Side-chain swaps in a nanobody against a MafI family immunity protein

The target is a MafI family immunity protein from Bacteroidota: MKTLVNALLRLIEIAKILGLDDRDLENAKEFLMHNEFGLCFDTIITQMYEYDIEIDNDFYESISKIGERMNLKQESYSFMKELIRDESNVPKPVKDELARIIAGLIE

The starting nanobody, numbered sequentially along its chain, is: EVQLVESGGGLVQPGRSLTLSCAASGSSIRYSVMGWYRQAPGKQRELVAAIILDIAKYADSVKGRFTISRDNAKNSIYLQMNSLRPEDTALYYCARISLEPSGGNYWGQGTQVTVSS

Predicted structure:
Amino acid sequence: MKTLVNALLRLIEIAKILGLDDRDLENAKEFLMHNEFGLCFDTIITQMYEYDIEIDNDFYESISKIGERMNLKQESYSFMKELIRDESNVPKPVKDELARIIAGLIE
Amino acid sequence: EVQLVESGGGLVQPGRSLTLSCAASGSSIRYSVMGWYRQAPGKQRELVAAIILDIAKYADSVKGRFTISRDNAKNSIYLQMNSLRPEDTALYYCARISLEPSGGNYWGQGTQVTVSS
Repeated sequence: MKTLVNALLRLIEIAKILGLDDRDLENAKEFLMHNEFGLCFDTIITQMYEYDIEIDNDFYESISKIGERMNLKQESYSFMKELIRDESNVPKPVKDELARIIAGLIE
Repeated sequence: EVQLVESGGGLVQPGRSLTLSCAASGSSIRYSVMGWYRQAPGKQRELVAAIILDIAKYADSVKGRFTISRDNAKNSIYLQMNSLRPEDTALYYCARISLEPSGGNYWGQGTQVTVSS
């Protein structure tokens, strides 16, 4: 259970980096805090799909491992394959925010 | 859980260069904030370089001399240190930096860099 929680927290962190909206991230964290692991996972993947957020194979492998750990049928998350692109495409506004965040770590 | 192992430290003369390496295992660092900290005797540990994706930032004291980079295929980060000065002498640590307020950083064991005549 602790490893599943850590995997979902990591998924949320990466979803933020890939550009998922803060409202969806907070909703996912709320579900996780209440041990609603399925709703947490579903919120992330369905909202990333809704907003056509591009991912890579490494991220999809993370989704698949979490789905397997939760005994989900592959069909419940395999639609995320449609978001896989050859290149990482983090939106510029997200990159700008990340740049501010890491600059602040140094200051 | 990630494990970080630094290497590449040593004794060098002022003006010379060193490359530090940090190999990560246990999880991918592709989407992680990674950094190099250093701690000189009697001083607080300070972050000198940080990287996320293709974005790198540096402390003013090393800007223009140090370059952080990441190789996702090797799950590793590097610190190229050029034009080394005696004040760069420190124990250098690789870290995966948590952006969650309640999260802690993951640290390597450190590698010593000594710049001396």

All structures and outcomes here are computed predictions, untested by experiment.

The first variant is Y31N/K57V. In the binder's CDR1 loop, Tyr31 lies against target Ile14, Ile17, Leu18 and Asp56, hydrogen bonding to the last. In CDR2, Lys57 rests on target Ala99, Ile102 and Ala103. Computed binding goes down sharply, and the starting design remains the running best. The variant cannot be placed reliably on the target. Both swaps shorten side chains that cover nonpolar surface, so either could be responsible.

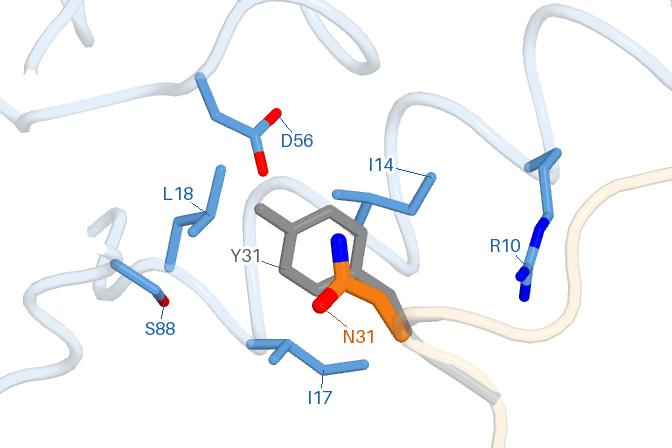
Y31N is overlaid on the earlier pose near target Ile14, Ile17, Leu18 and Asp56, with the old side chain gray, the new one orange and target residues blue. Only one of the repeated predictions is pictured each time, with dashes for its possible hydrogen bonds; the text follows the consensus of the predictions, so the two can differ.

S28R/Y31I changes the same tyrosine along with binder Ser28, which has a backbone hydrogen bond with target Arg10. The pair is predicted to be very damaging and is dropped. No dependable binding geometry emerges. Isoleucine may lack the ring's reach, and the new arginine may be repelled by target Arg10.

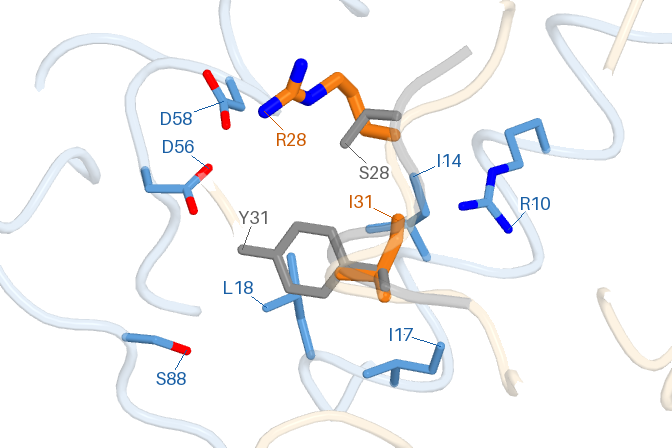
Y31I and S28R are overlaid on the earlier pose near target Arg10, Ile14, Leu18 and Asp56.

In A56F/I97L, the binder residues replaced are Ala56 of CDR2, which grazes target Ile102, and Ile97 of CDR3, which sits against target Leu105. The swaps are predicted to be tolerated, with no real gain, and are not kept. Phe56 finds no lasting partner, and Leu97 only brushes target Leu105. Elsewhere, contacts form at binder Ser28 and Leu99 and are lost at Arg30 and Val33, perhaps cancelling out.

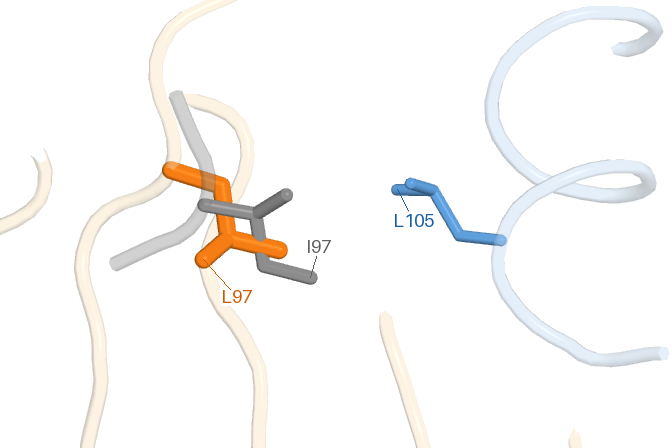
I97L is shown beside target Leu105.

Next comes R30K/I55V. Binder Arg30, in CDR1, forms salt bridges with target Asp56 and Asp58, while Ile55, in CDR2, touches target Lys95, Ala99 and Ile102. This variant is superior by the score and becomes the running best. Lys30 keeps the bridge to target Asp56, and Val55 still meets target Lys95 and Ala99. Binder Ala50 now reaches target Ile102 and binder Ile52 reaches target Ile17, although Ser28 loses its hydrogen bond and Tyr31 leaves target Ile17. The smaller valine may let CDR2 settle closer, but the two swaps cannot be judged separately.

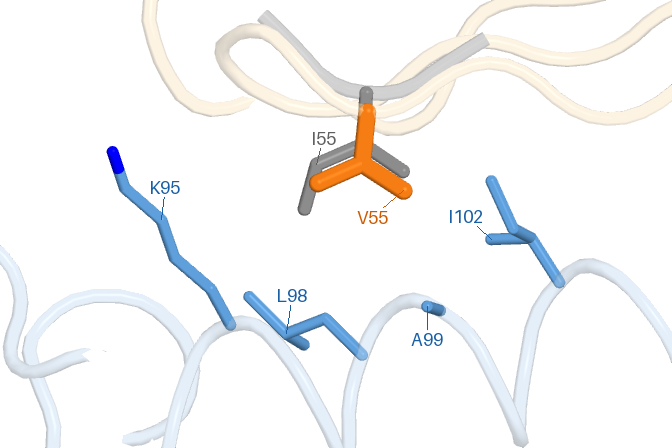
I55V is shown with target Lys95, Leu98, Ala99 and Ile102.

I51W/L53I alters CDR2, where Ile51 skims target Ile102 and Leu53 nestles against target Ile17 and Val90. It is expected to reduce affinity greatly and is discarded. The modelled complex is uncertain. Tryptophan may be too bulky here, or isoleucine, which branches nearer the backbone, may fit poorly in the leucine's place.

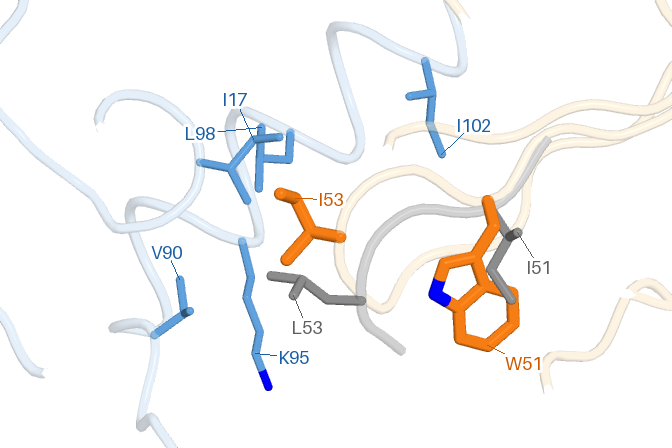
L53I and I51W are overlaid on the earlier pose near target Ile17, Val90 and Ile102.

Y31L/S32Y replaces neighbors in CDR1. Tyr31 currently touches target Ile14, Leu18 and Asp56, and Ser32 hydrogen bonds to target Arg10. By the score the variant is far inferior, so the running best stands. With no trustworthy placement, the cause is open: losing the flat ring at one position and adding bulk at the next could each disturb the loop.

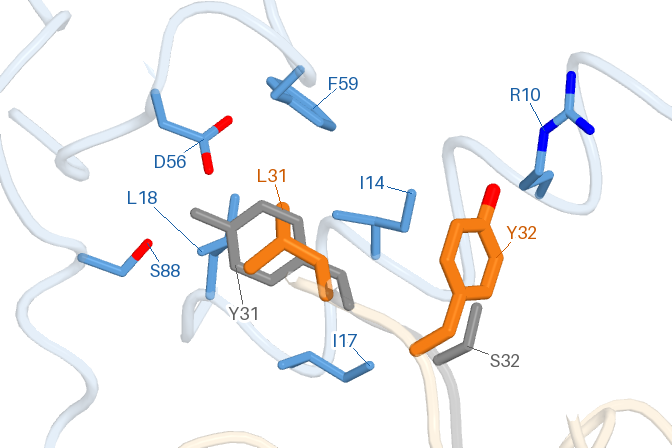
Y31L and S32Y are shown with target Arg10, Ile14, Leu18 and Asp56.

K30R/G103L restores arginine at binder position 30, where lysine pairs with target Asp56, and replaces Gly103 of CDR3, which has no stable target contact. Computed binding goes up substantially, making this the running best. Arg30 holds the same salt bridge, and Leu103 lies against target Asn6 and Leu9. Backbone hydrogen bonds appear between binder Tyr31 and target Arg10 and between binder Leu99 and target Glu13, while binder Leu53 reaches target Lys95. The leucine plausibly helps by covering more of a target helix, though it is not tested alone.

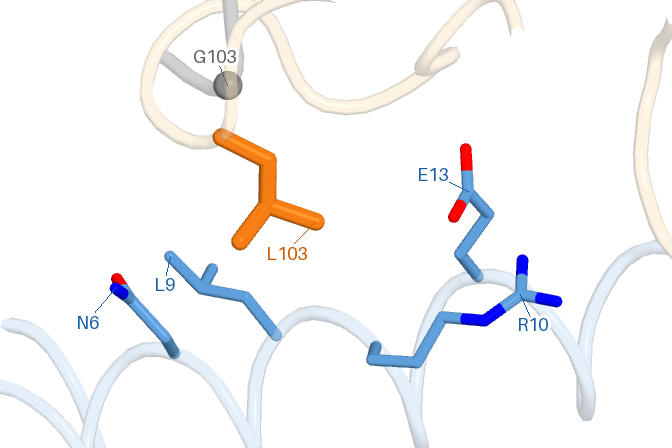
G103L is shown with target Asn6, Leu9, Arg10 and Glu13.

E100S/L103E changes that leucine together with Glu100 of CDR3, which forms a salt bridge with target Lys29. A large fall in affinity is expected, and neither swap is kept. Neither new residue engages the target steadily. Binder Leu53 also leaves target Lys95, and binder Leu99 loses its hydrogen bond. Serine cannot supply the charge, and glutamate probably suits the nonpolar target Leu9 poorly.

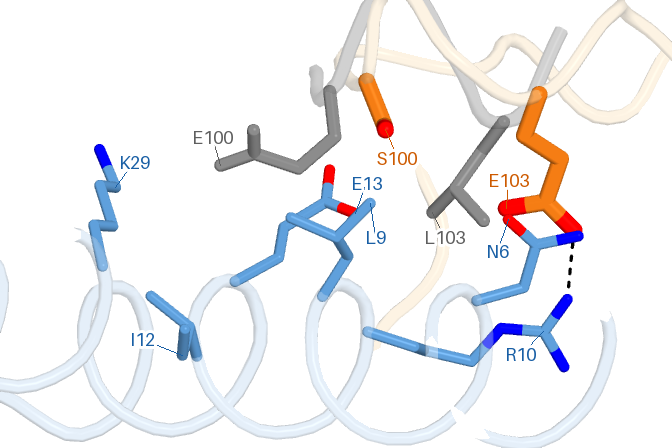
L103E and E100S are shown with target Asn6, Leu9 and Lys29.

R30K/Y31F returns to CDR1, where Arg30 pairs with target Asp56. Besides its backbone bond, Tyr31 now touches target Ile14, Ile17, Leu18 and Asp56 and hydrogen bonds to target Ser88. Computed binding is about unchanged, and the running best stays. Lys30 keeps the salt bridge, while Phe31 covers target Ile14, Leu18 and Asp56 without the hydrogen bonds. This suggests that the ring matters more than its hydroxyl.

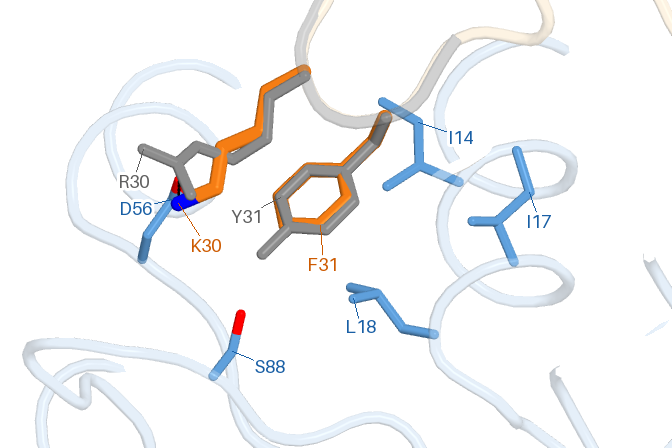
Y31F and R30K are shown with target Ile14, Leu18, Asp56 and Ser88.

Y31L/L99R pairs a swap of that tyrosine with one at Leu99 of CDR3, which leans on target Glu13 and shares a backbone hydrogen bond with it. The combination is predicted to be severely damaging and is set aside. No convincing complex forms in the model, even though arginine could in principle pair with the glutamate. Loss of the ring may suffice to explain this, but Arg99 could also contribute.

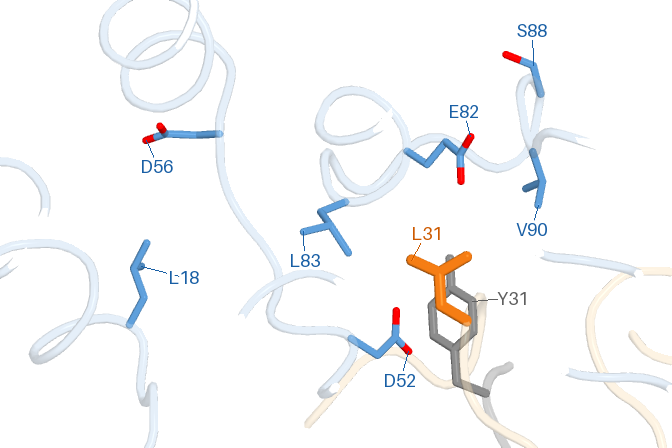
Y31L is shown with target Leu18, Asp56, Ser88 and Val90.

Y31F/E100S removes the hydroxyl of binder Tyr31, the partner of target Ser88, and the charge of binder Glu100, the partner of target Lys29. The variant is inferior by the score and is not carried forward. Phe31 touches target Ile14, Leu18, Asp56 and Ser88, whereas Ser100 merely grazes target Leu9 and Glu13. Because phenylalanine is tolerated in R30K/Y31F, the missing salt bridge is the likelier cause.

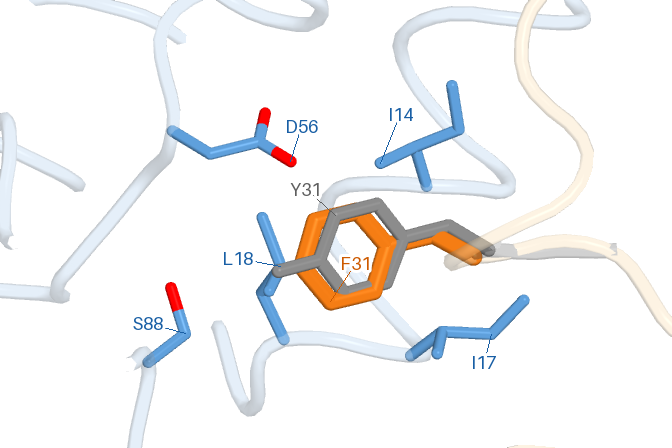
Y31F is shown with target Ile14, Ile17, Leu18, Asp56 and Ser88.

I97R/L99R puts arginines in CDR3, where Ile97 contacts target Leu105 and Leu99 contacts target Glu13. Computed binding drops steeply, and the swaps are rejected. The binder has no well-defined position on the target. Long, charged side chains may fit badly in these sites, especially since neighboring binder Arg96 already lies close to the like charge of target Arg10.

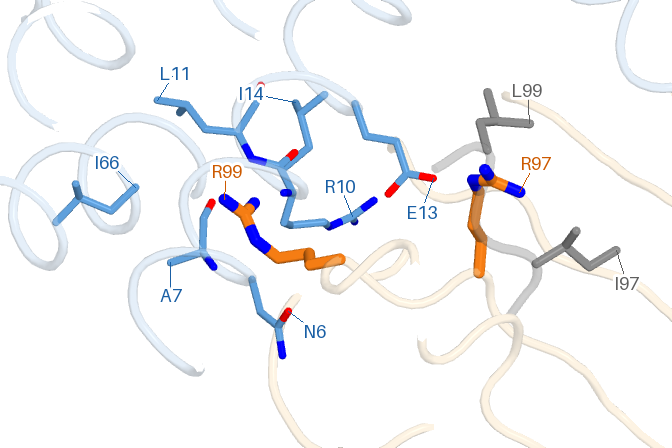
I97R and L99R are overlaid on the earlier pose near target Asn6, Arg10, Glu13 and Ile14.

With E100G/L103G, glycines replace binder Glu100, paired with target Lys29, and binder Leu103, resting on target Asn6 and Leu9. The result is far inferior by the score and is not kept. Neither glycine holds a contact. Binder Tyr31 also loses its backbone bond, and binder Leu53 and Val55 part from target Lys95. These distant losses suggest that this stretch of CDR3 helps seat the other loops.

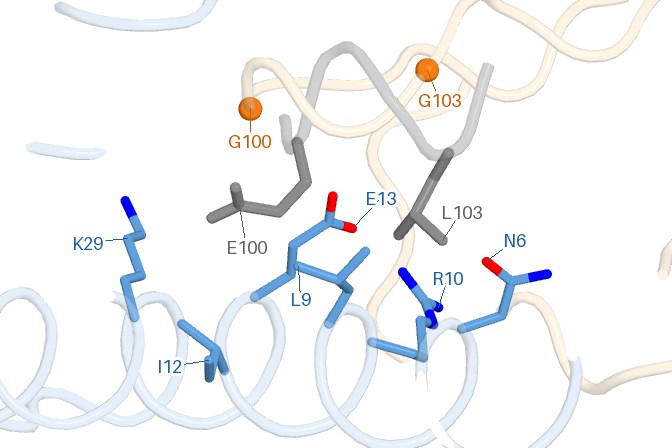
L103G and E100G are shown with target Asn6, Leu9 and Lys29.

S28V/E100D replaces binder Ser28, now only lightly touching target Arg10, and shortens the acid facing target Lys29. It is expected to reduce affinity greatly, leaving the running best in place. Yet Asp100 retains the salt bridge, Val28 brushes target Arg10 and Asp58, and binder Leu99 gains contact with target Ile101. The contacts do not explain the loss.

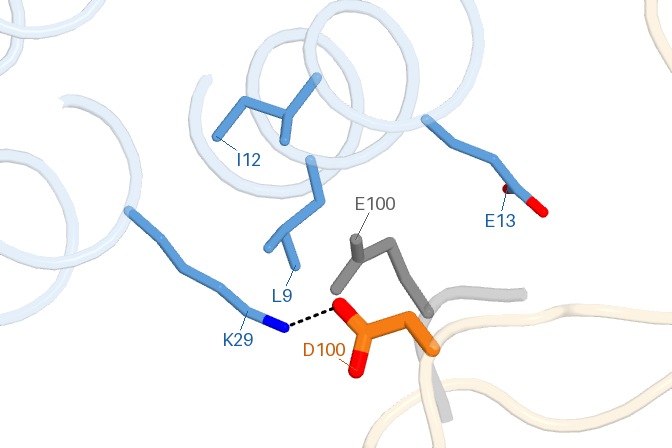
E100D is shown with target Leu9, Ile12, Glu13 and Lys29.

S32Y/S102D changes binder Ser32, hydrogen bonded to target Arg10, and Ser102 of CDR3, which skims target Leu9. Computed binding goes down, and both serines stay. Tyr32 makes only glancing contact with target Arg10, Glu13 and Ile14, and Asp102 remains marginal. Binder Leu99 and Glu100 gain some packing, but Tyr31 loses its backbone bond and Leu53 leaves target Lys95. Lost hydrogen bonding around target Arg10 is a plausible cause.

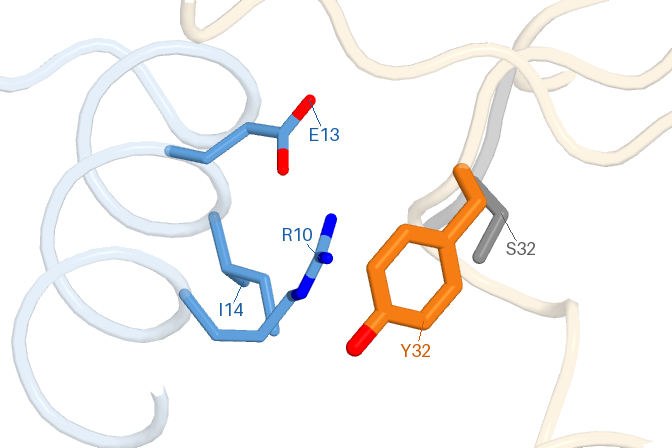
S32Y is shown with target Arg10, Glu13 and Ile14.

In K57L/S98K, the swaps fall on binder Lys57, lying along target Ala99, Ile102 and Ala103, and Ser98 of CDR3, just touching target Glu13. The pair is predicted to be highly damaging and is dropped. Its contacts cannot be assigned reliably. Branched leucine may not replace the lysine's long, flexible chain, or Lys98 may crowd CDR3.

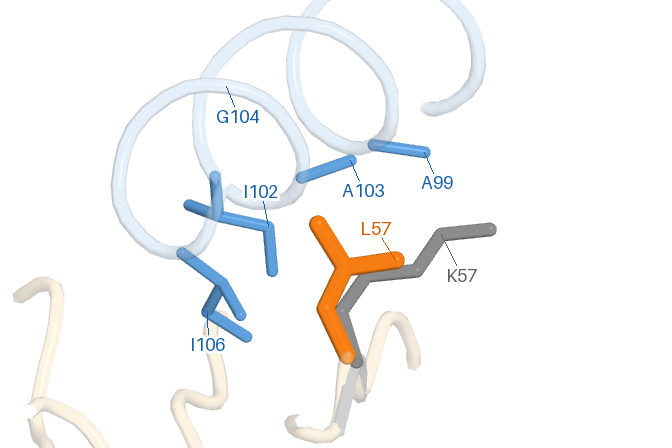
K57L is overlaid on the earlier pose near target Ala99, Ile102 and Ala103.

I52M/K57L combines the same lysine swap with one at Ile52 of CDR2, which sits among target Ile17, Leu98 and Ile102. By the score it is far inferior, and it is discarded. No credible bound arrangement results. Methionine may fill this nonpolar site less snugly. Every variant lacking binder Lys57 fares badly, which casts suspicion on that change too, though each carries a second swap.

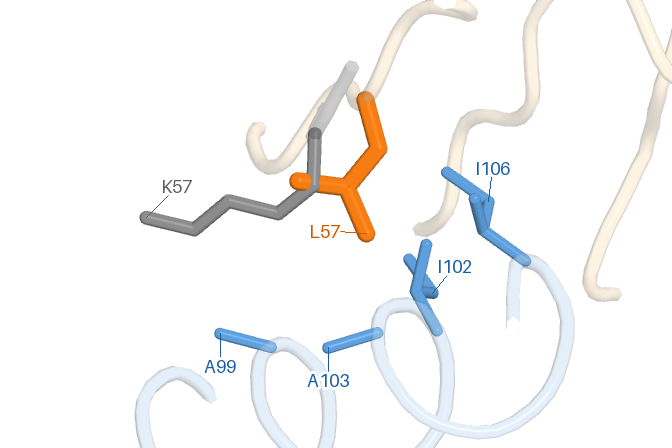
K57L is shown with target Ala99, Ile102, Ala103 and Ile106.

The overall best is the design produced by K30R/G103L. Since position 30 has returned to arginine, it differs from the start only by I55V/G103L. Its interface is modelled with confidence, and its computed binding is far above the start's.

Its sequence is: EVQLVESGGGLVQPGRSLTLSCAASGSSIRYSVMGWYRQAPGKQRELVAAIILDVAKYADSVKGRFTISRDNAKNSIYLQMNSLRPEDTALYYCARISLEPSLGNYWGQGTQVTVSS

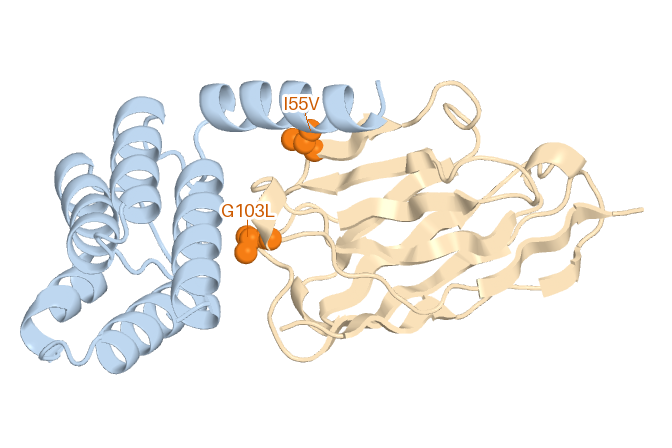
The whole final complex is shown with the target pale blue, the binder pale orange and the side chains that differ from the start as orange spheres.

Against this target, the predictions favor broad nonpolar contact with the helices, supported by salt bridges. In CDR1, they favor a positive residue at position 30 for target Asp56, tyrosine or phenylalanine at 31 over target Ile14 and Leu18, and a small hydrogen-bonding serine at 32 for target Arg10. In CDR2, the favored design uses aliphatic Ile52, Leu53 and Val55 and the long chain of Lys57 to cover the surface around target Ile17, Ala99 and Ile102, while Asp54 pairs with target Lys95. Binder Val33, framework Leu47 and Ile97 extend this cover across target Ile102, Leu105 and Ile106. In CDR3, the predictions favor leucine at 99 beside target Glu13, glutamate at 100 for target Lys29, and leucine at 103 against target Asn6 and Leu9.

They disfavor binders that lose the ring at 31, add bulk at 32 or 51, replace Lys57, put positive charges at 97 to 99, shorten or neutralize Glu100, or give up Leu103. Because every variant carries two swaps, these preferences are inferences, best supported where the same pattern recurs with different partners.